# Side-chain swaps in a nanobody against the ribonuclease P protein of Xylella fastidiosa

The surface that this nanobody covers on the ribonuclease P protein component of Xylella fastidiosa comprises a short stretch of strand, the loop that follows it, and neighboring helices with their connecting loops. Nonpolar side chains lie among polar and charged ones. Every structure and every change in binding described here comes from computation, and none has been observed in an experiment.

Target sequence: MNSCKRFPRSARICLRSEYYVAFEQGRRYSSVLLRLHHLPTSGPVRLGLVVSRRVDIRAVNRNRIKRALREVMRQIAYKLVPGDYVVVVRQTAKDVSNAELSVALLSLLRRIGALPLAPIDNAMLPFFERNCSRK

Starting nanobody sequence: EVQLVESGGGLVQTGGSLRLSCTASGSILSLRLMGWYRQVPGTQYELVAGITSSGNTDYEDSVKGRFTISRDNAKNTLYLQMNSLKPEDTGMYYCAGFDRRLLIDSWGQGTQVTVSS

Computed backbone of the complex, before any changes:
């Protein structure tokens, strides 16, 4: 019944070619911690994660980061614009908390237009719009 | 809330160098994550370089080896040393930081960098 928060195995991008299409054709936003690519499609929300050894040589930490990002996507996939999302984790993310990763990903999803503006703080919306709309 | 002010932009020839500064109204120790972003007219903001309070850095591929980000906590200043500048580096450069609450960004007003051929 309430499967909107599930993130099944079919929601993972598995093919290298699909990653490359998202990199080449998708919209891209970068932050200090993450780079996000979104390729809109008529299909379901799918997630690809890139957490290389350059972020951390320790597999336990790379897996922590992957789990944190998957959990964010699991919670909000039902609100997202359909398509393929590829998240590339930067070296700066090595020692940041799961909460910091969550905020960074949600912020990028809002900036790319995949998620409605969340009320981080309604008093801050004019600031965001002014700086972001200067593009 | 910490206010950020960028400076150091200008007109420079291809191959030249500039150093951008971002001075904070207070301690940057509260800004766990800081970075330089740029916007080329008609495009989205893109990250140029980022730095954490622990000193970890990362760079966009297009600037690796040419740009260096650093922070001076005693002077409450973030720097971007830009070497071997190219016309493609032309744009408005912004300093940004996230505080400890992680929900509030601080952004400067920007400084223009123009690289002529």
């Amino acid at each position: 019944m309430n499967s909107c928060k599930r993130f099944p195995r079919s929601a993972r991008i598995c093919l290298r070619s699909e990653y490359y299409v998202a990199f080449e054709q998708g919209r891209r936003y970068s932050s200090v911690l993450l780079r996000l690519h979104h390729l809109p499609t008529s299909g379901p929300v799918r997630l690809g994660l890139v957490v290389s050894r350059r972020v951390d040589i320790r597999a336990v930490n790379r897996n922590r980061i992957k789990r944190a990002l998957r959990e964010v996507m699991r919670q909000i996939a039902y609100k997202l614009v359909p398509g393929d999302y590829v998240v590339v984790v930067r070296q700066t993310a090595k020692d940041v908390s799961n909460a910091e990763l969550s905020v960074a990903l949600l912020s990028l999803l809002r900036r790319i237009g995949a998620l409605p503006l969340a009320p981080i703080d309604n008093a801050m919306l004019p600031f965001f719009e002014r700086n972001c709309s200067r593009k | 809330e910490v206010q950020l002010v960028e400076s150091g932009g200008g007109l420079v020839q291809t191959g030249g160098s500039l150093r951008l500064s971002c001075t904070a109204s207070g301690s940057i120790l509260s800004l766990r994550l800081m970075g330089w972003y740029r916007q080329v007219p008609g495009t989205q903001y893109e990250l140029v370089a980022g730095i954490t309070s622990s000193g970890n850095t990362d760079y966009e591929d297009s600037v690796k080896g040419r740009f260096t980000i650093s922070r001076d906590n005693a002077k409450n200043t973030l720097y971007l040393q830009m070497n071997s500048l190219k016309p493609e580096d032309t744009g408005m450069y912004y300093c940004a930081g996230f505080d400890r609450r992680l929900l509030i960004d601080s952004w400067g007003q920007g400084t223009q960098v123009t690289v002529s051929s």

Residues are numbered sequentially along each chain, without an antibody numbering scheme. Each mutant is made from, and compared with, the best design so far, called the incumbent.

## G35->D

With G35->D in the binder's CDR1, predicted binding drops steeply. The glycine only grazes target V32, and the aspartate mutant has no reliable placement on the target. A charged side chain probably finds neither room nor a partner beside that nonpolar residue. The starting design remains the incumbent.

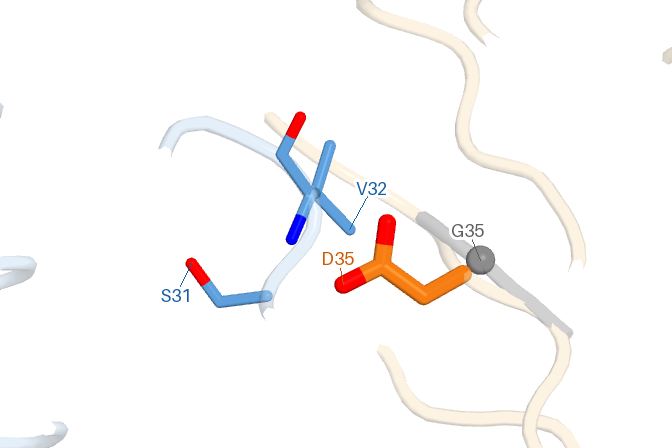
G35->D is shown near target S31 and V32, with the mutant laid onto the earlier pose, the old side chain gray, the new one orange and target residues blue. Here and below, any dashes link polar atoms that lie close in one sampled model; some don't hold up in repeat predictions, and the text doesn't count them.

## D58->R

The D58->R mutant is predicted to be a far weaker binder than the incumbent. Binder D58, in CDR2, lies against target R90 and Q91, forming a salt bridge with the first and a hydrogen bond to the backbone of the second. With arginine, no dependable complex emerges, plausibly because attraction to R90 becomes repulsion. Aspartate stays.

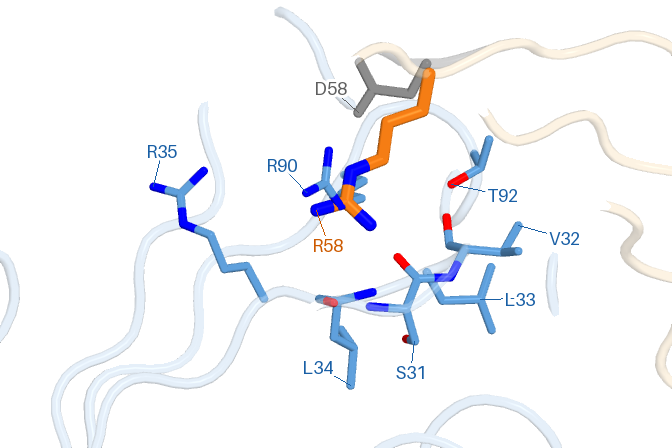
D58->R is laid onto the earlier pose, with target residues including S31, V32, R35, R90 and T92.

## G50->V

The G50->V mutant should, by prediction, bind much less tightly than the incumbent. This CDR2 glycine brushes target V32 and T92, and with valine the binding arrangement becomes uncertain. Valine would suit a nonpolar neighbor chemically, so lack of space is the likelier difficulty. The swap is dropped.

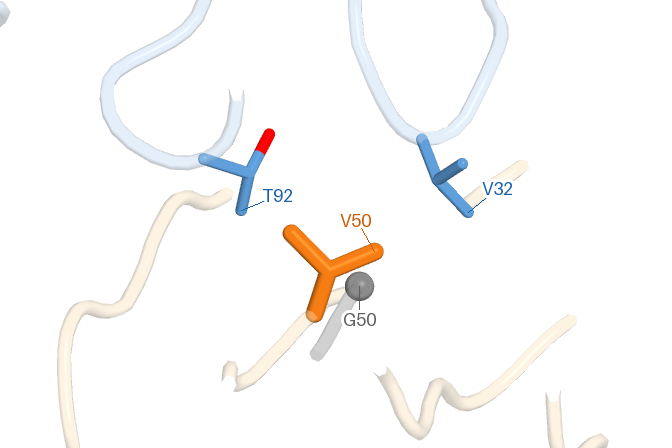
G50->V is shown beside target V32 and T92.

## F98->L

The modeled complex suggests that F98->L, in CDR3, tightens binding. Neither phenylalanine nor leucine holds a steady contact with the target here, but framework residue Y45 of the binder gains a backbone hydrogen bond to target R111. The smaller side chain may let the binder settle differently, although its own contacts do not explain the gain. This mutant becomes the incumbent.

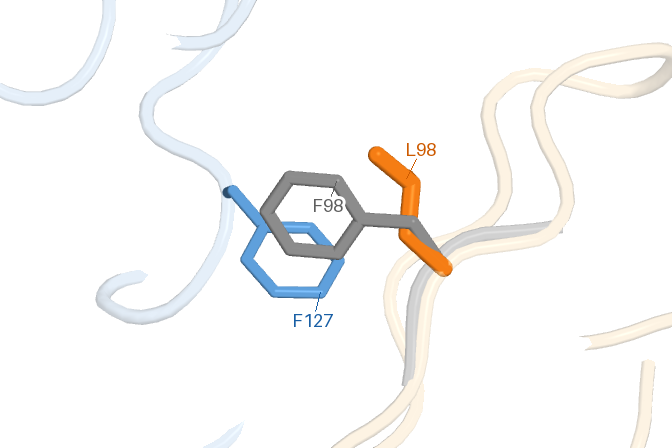
F98->L is shown with target F127.

## N56->H

In the model, N56->H makes the binder less sticky toward the target. The CDR2 asparagine lightly touches target Q91, T92, K94 and D95, whereas histidine rests against K94. Two backbone hydrogen bonds disappear, from binder Y45 to target R111 and from binder T57 to target Q91. The ring's new contact seems not to repay those losses, and N56 is retained.

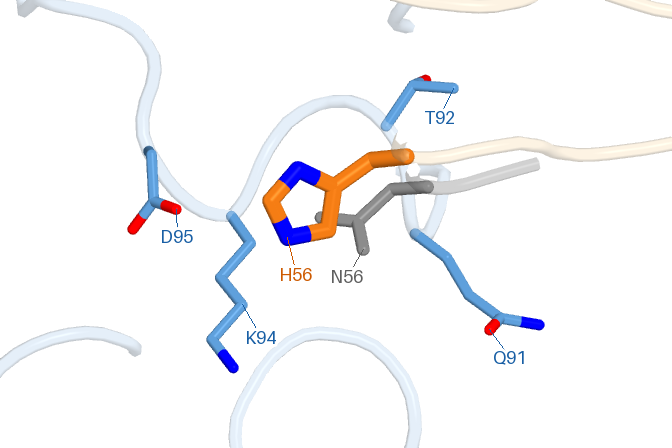
N56->H is shown among target Q91, T92, K94 and D95.

## G97->R and I104->L

When G97->R and I104->L enter CDR3 together, computed binding falls sharply. Neither position has a lasting target contact before or after. Binder Y37 gains a contact with target V32, while binder T57 loses its backbone hydrogen bond to target Q91. These changes hardly explain so large a fall, and neither swap can be blamed alone. Both are discarded.

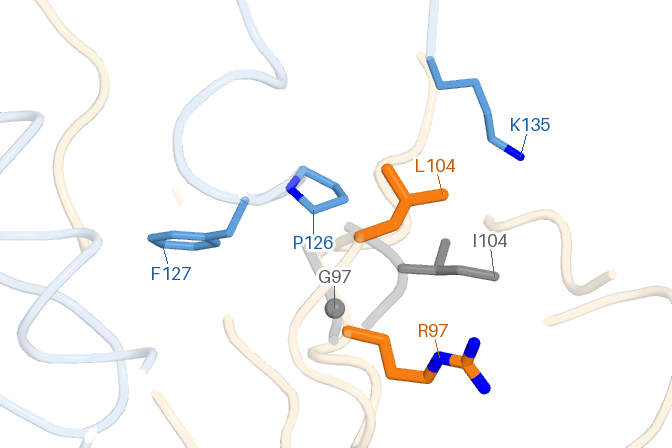
G97->R and I104->L are shown with target P126, F127 and K135.

## R100->S and L103->K

The mutant carrying R100->S and L103->K is predicted to be a weaker binder than the incumbent. In the incumbent, neither CDR3 residue engages the target steadily. Afterward the pose shifts, the serine just reaches target E100, and the lysine finds no regular partner. The contacts leave the cause unclear, and the incumbent stands.

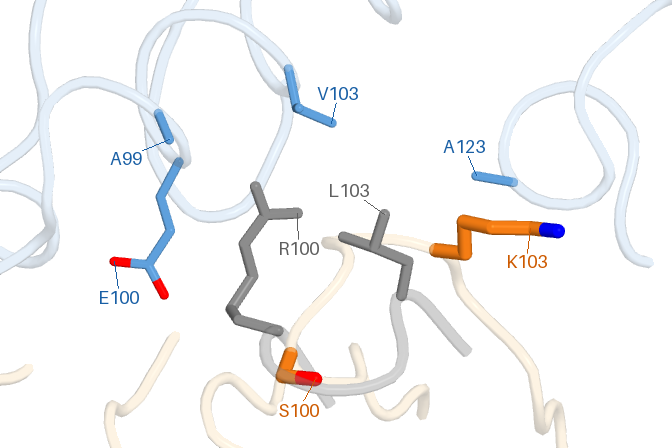
R100->S and L103->K are shown with target A99, E100, V103 and A123.

## G50->S

The G50->S mutant is expected to bind far less tightly than the incumbent. Glycine's faint contact with target V32 and T92 again gives way to a complex that cannot be placed with confidence. Since small, polar serine fares like valine, there may be no room for a side chain at this CDR2 position. Glycine stays.

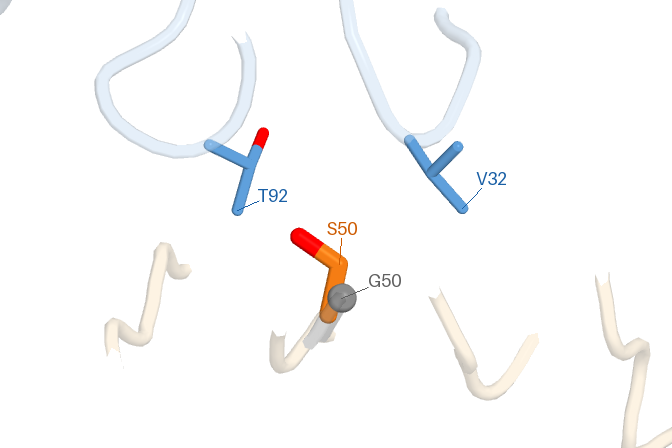
G50->S is shown beside target V32 and T92.

## R32->S

The modeled complex suggests that R32->S, in CDR1, strengthens binding. The arginine forms a salt bridge with target E100, and serine makes a hydrogen bond to the same residue. The binder shifts, bringing its L103 against target V103, its W107 against target R111, and its D105 into a hydrogen bond with target S107. In exchange, binder Y45 loses its hydrogen bond to R111, and binder L47 and D58 lose their packing against target R90.

The shorter side chain may allow CDR3 to sit better along the target helix, which would explain how giving up a salt bridge can pay. The incumbent now carries R32->S and F98->L.

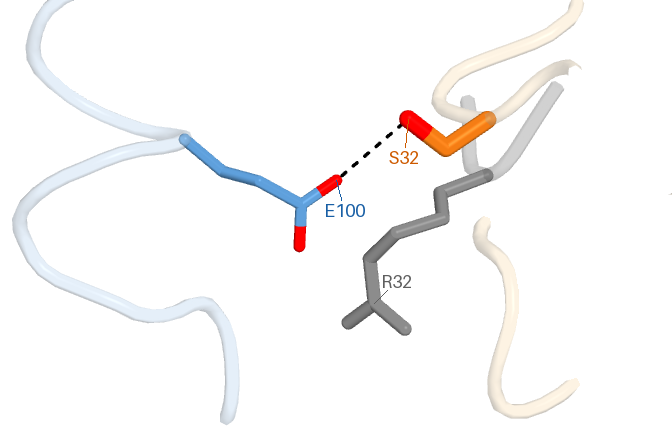
R32->S is shown with target E100, the old binder laid onto the new pose.

## L103->Y

With L103->Y, predicted binding holds about steady. Tyrosine keeps this CDR3 leucine's contact with target V103, extends to target L125 and E129, and forms a hydrogen bond with E129. Binder N56 also settles against target T92. The added contacts bring no clear benefit, perhaps because polar groups must give up water to meet. The incumbent keeps leucine.

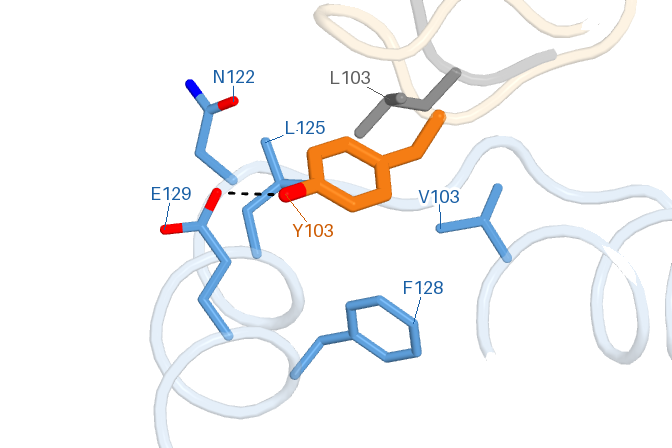
L103->Y is shown with target residues including V103, L125 and E129.

## L98->A and D105->R

Together, L98->A and D105->R leave the binder less sticky in the model. In the incumbent's CDR3, L98 now lies against target V103, a contact that alanine does not keep. Arginine trades the hydrogen bond between binder D105 and target S107 for a contact with target M124.

The pose shifts. Binder L47 and D58 regain their packing against target R90, and D58 bonds to the backbone of target Q91, but binder S32, Y37 and L103 lose their respective contacts with target E100, S31 and V103. A poorer hold on the helix may explain the result, though the two swaps cannot be separated. Neither is kept.

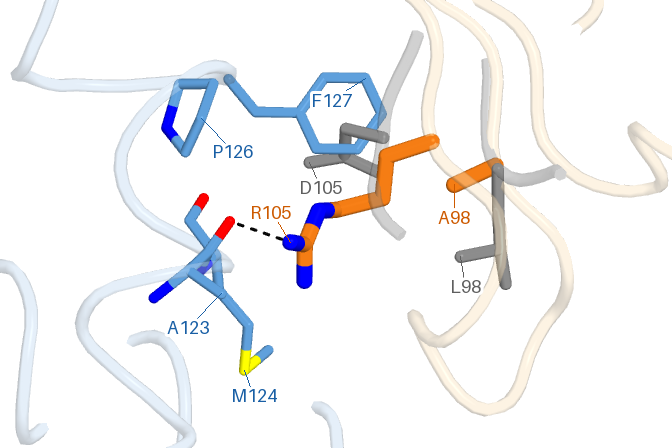
L98->A and D105->R are shown with target A123, M124, P126 and F127, the old binder laid onto the new pose.

## I51->F and N56->D

The mutant with I51->F and N56->D is computed to be a much weaker binder than the incumbent. Both CDR2 residues start with only glancing contacts, I51 with target V32 and N56 with target T92 and D95. The mutant has no trustworthy pose. The larger ring might distort CDR2, or the new aspartate might repel D95, but neither effect is isolated. The incumbent is unchanged.

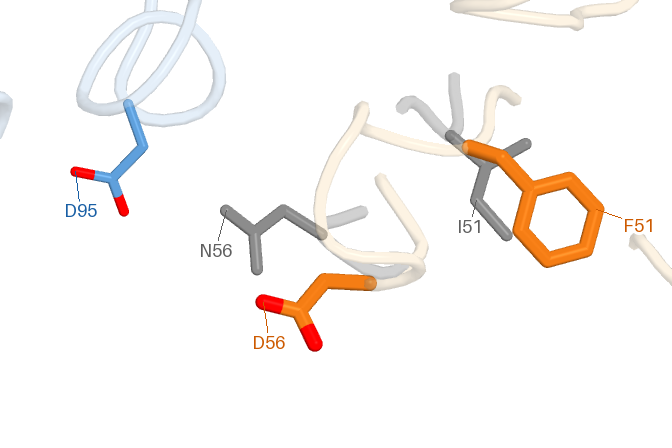
I51->F and N56->D are shown with target D95.

## L103->F and I104->V

The mutant combining L103->F and I104->V is expected to bind about as well as the incumbent. In CDR3, phenylalanine preserves the contact with target V103 and adds target L125, while valine skims target R110 where isoleucine had no steady partner. As with tyrosine, a ring at binder position 103 reaches further without evident advantage. The pair is not carried forward.

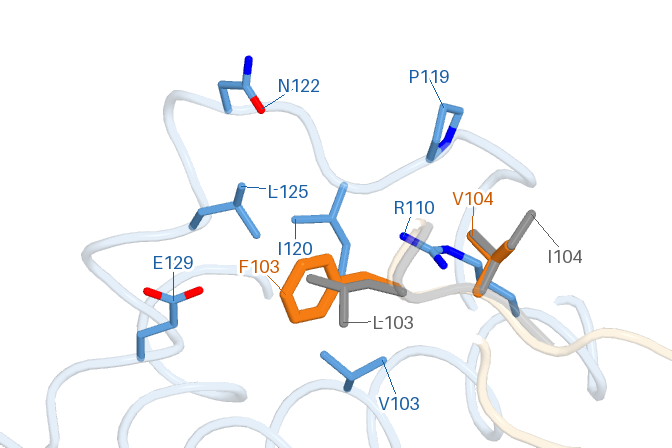
L103->F and I104->V are shown with target residues including V103, R110 and L125.

## L33->W

Modeling suggests that L33->W greatly loosens binding. The binder's CDR1 leucine nestles against V32 and L33 of the target loop, matching one aliphatic surface to another. With tryptophan, no convincing complex is found. The indole is also largely nonpolar, so its size and shape are the probable obstacle. Leucine stays.

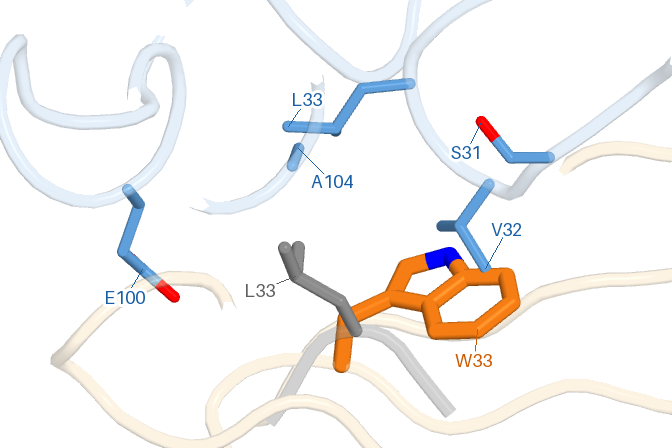
L33->W is laid onto the earlier pose, with target S31, V32, L33, E100 and A104.

## G50->F

G50->F renders the binder far less sticky toward the target, according to the model. The CDR2 glycine sits just within reach of target V32, and the phenylalanine mutant has no well-defined pose. A position that seems too cramped for serine would be unlikely to hold a ring. The swap is rejected.

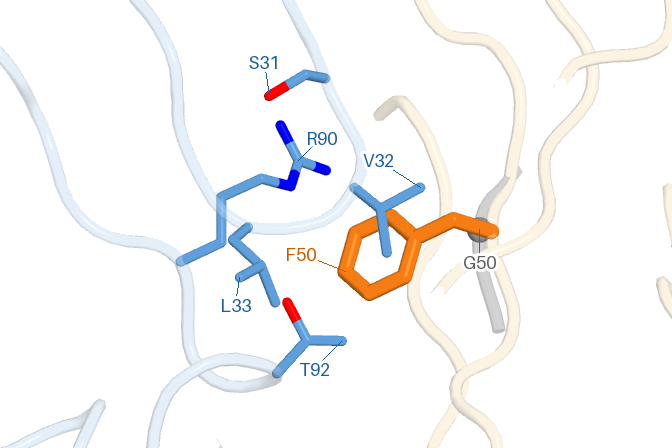
G50->F is laid onto the earlier pose, with target S31, V32, L33, R90 and T92.

## G50->D

With G50->D, binding drops heavily in the prediction. The light contact with target V32 is again replaced by an uncertain arrangement. Burying a charge could add a penalty, but the similar results for branched, polar and aromatic residues point to a shared cause, probably crowding or a backbone shape that needs glycine. G50 is retained.

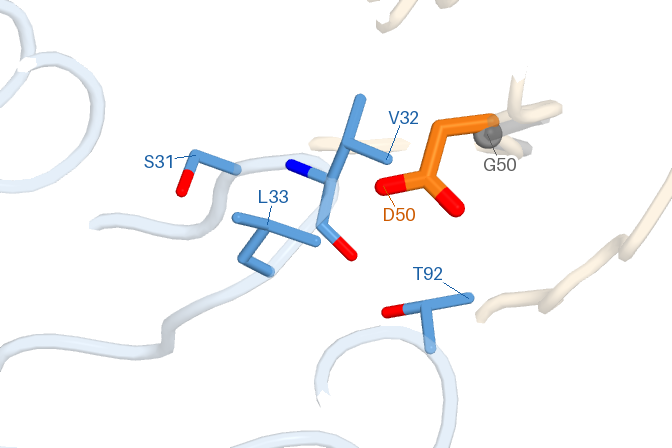
G50->D is laid onto the earlier pose, with target S31, V32, L33 and T92.

## R100->V and L103->E

The mutant with R100->V and L103->E is predicted to be a stronger binder than the incumbent. Binder R100 has no steady partner, whereas valine fits against target A99, E100 and V103. Glutamate keeps the leucine's contact with target V103 and adds a salt bridge to target R110. Binder L98 gains contacts with target A104 and S107, and binder L47 returns to target R90.

Both CDR3 swaps appear to suit the helix, one offering compact nonpolar surface and the other a complementary charge, but neither is tested alone. The pair is carried forward.

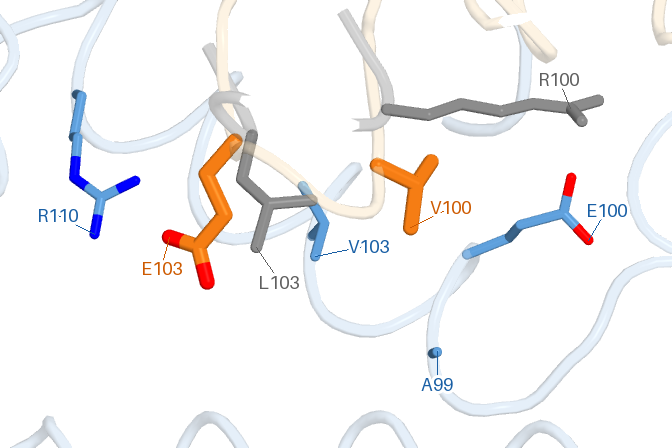
R100->V and L103->E are shown with target A99, E100, V103 and R110, the old binder laid onto the new pose.

## R32->S, F98->L, R100->V and L103->E together

The best design overall carries these four swaps. It is predicted to bind far better than the starting nanobody, and its interface is modeled with confidence.

Final sequence: EVQLVESGGGLVQTGGSLRLSCTASGSILSLSLMGWYRQVPGTQYELVAGITSSGNTDYEDSVKGRFTISRDNAKNTLYLQMNSLKPEDTGMYYCAGLDVRLEIDSWGQGTQVTVSS

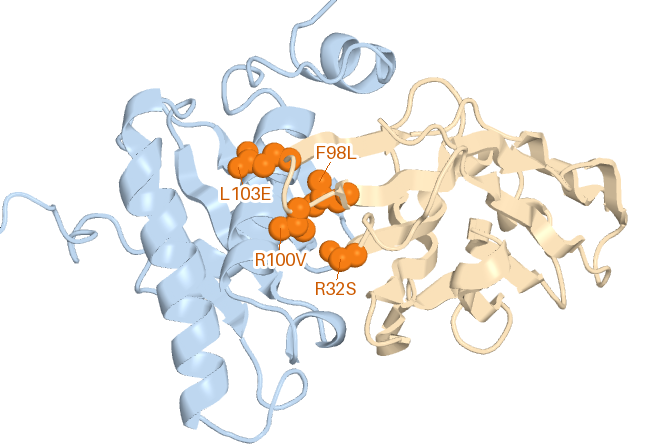
The whole final complex is shown with the target pale blue, the binder pale orange, and the side chains that differ from the start as orange spheres.

Around the target's S31 to L33 loop, the predictions favor a close fit, with leucine at binder position 33, glycines at 35 and 50, and framework Y37 and L47 against the target. Nearby they favor an acidic residue at binder position 58 to pair with target R90, supported by binder T52 against target T92 and the backbone hydrogen bond from binder T57 to target Q91. The binder's framework also contributes Q44 against target Y29, and Y45 and W107 against target F128.

Along the helix from target A99 to R110, the predictions favor a small hydrogen-bonding residue at binder position 32 and leucine at 98, together with the pairing of valine at 100 and glutamate at 103. Binder D105 supplies a hydrogen bond to target S107. Aromatic residues at binder position 103 bring no clear predicted gain.

The changes to avoid in the binder, on these predictions, are a side chain at 50, aspartate at 35, tryptophan at 33, histidine at 56 and charge reversal at 58. The unfavorable double swaps argue against those combinations, without showing which member of each is responsible.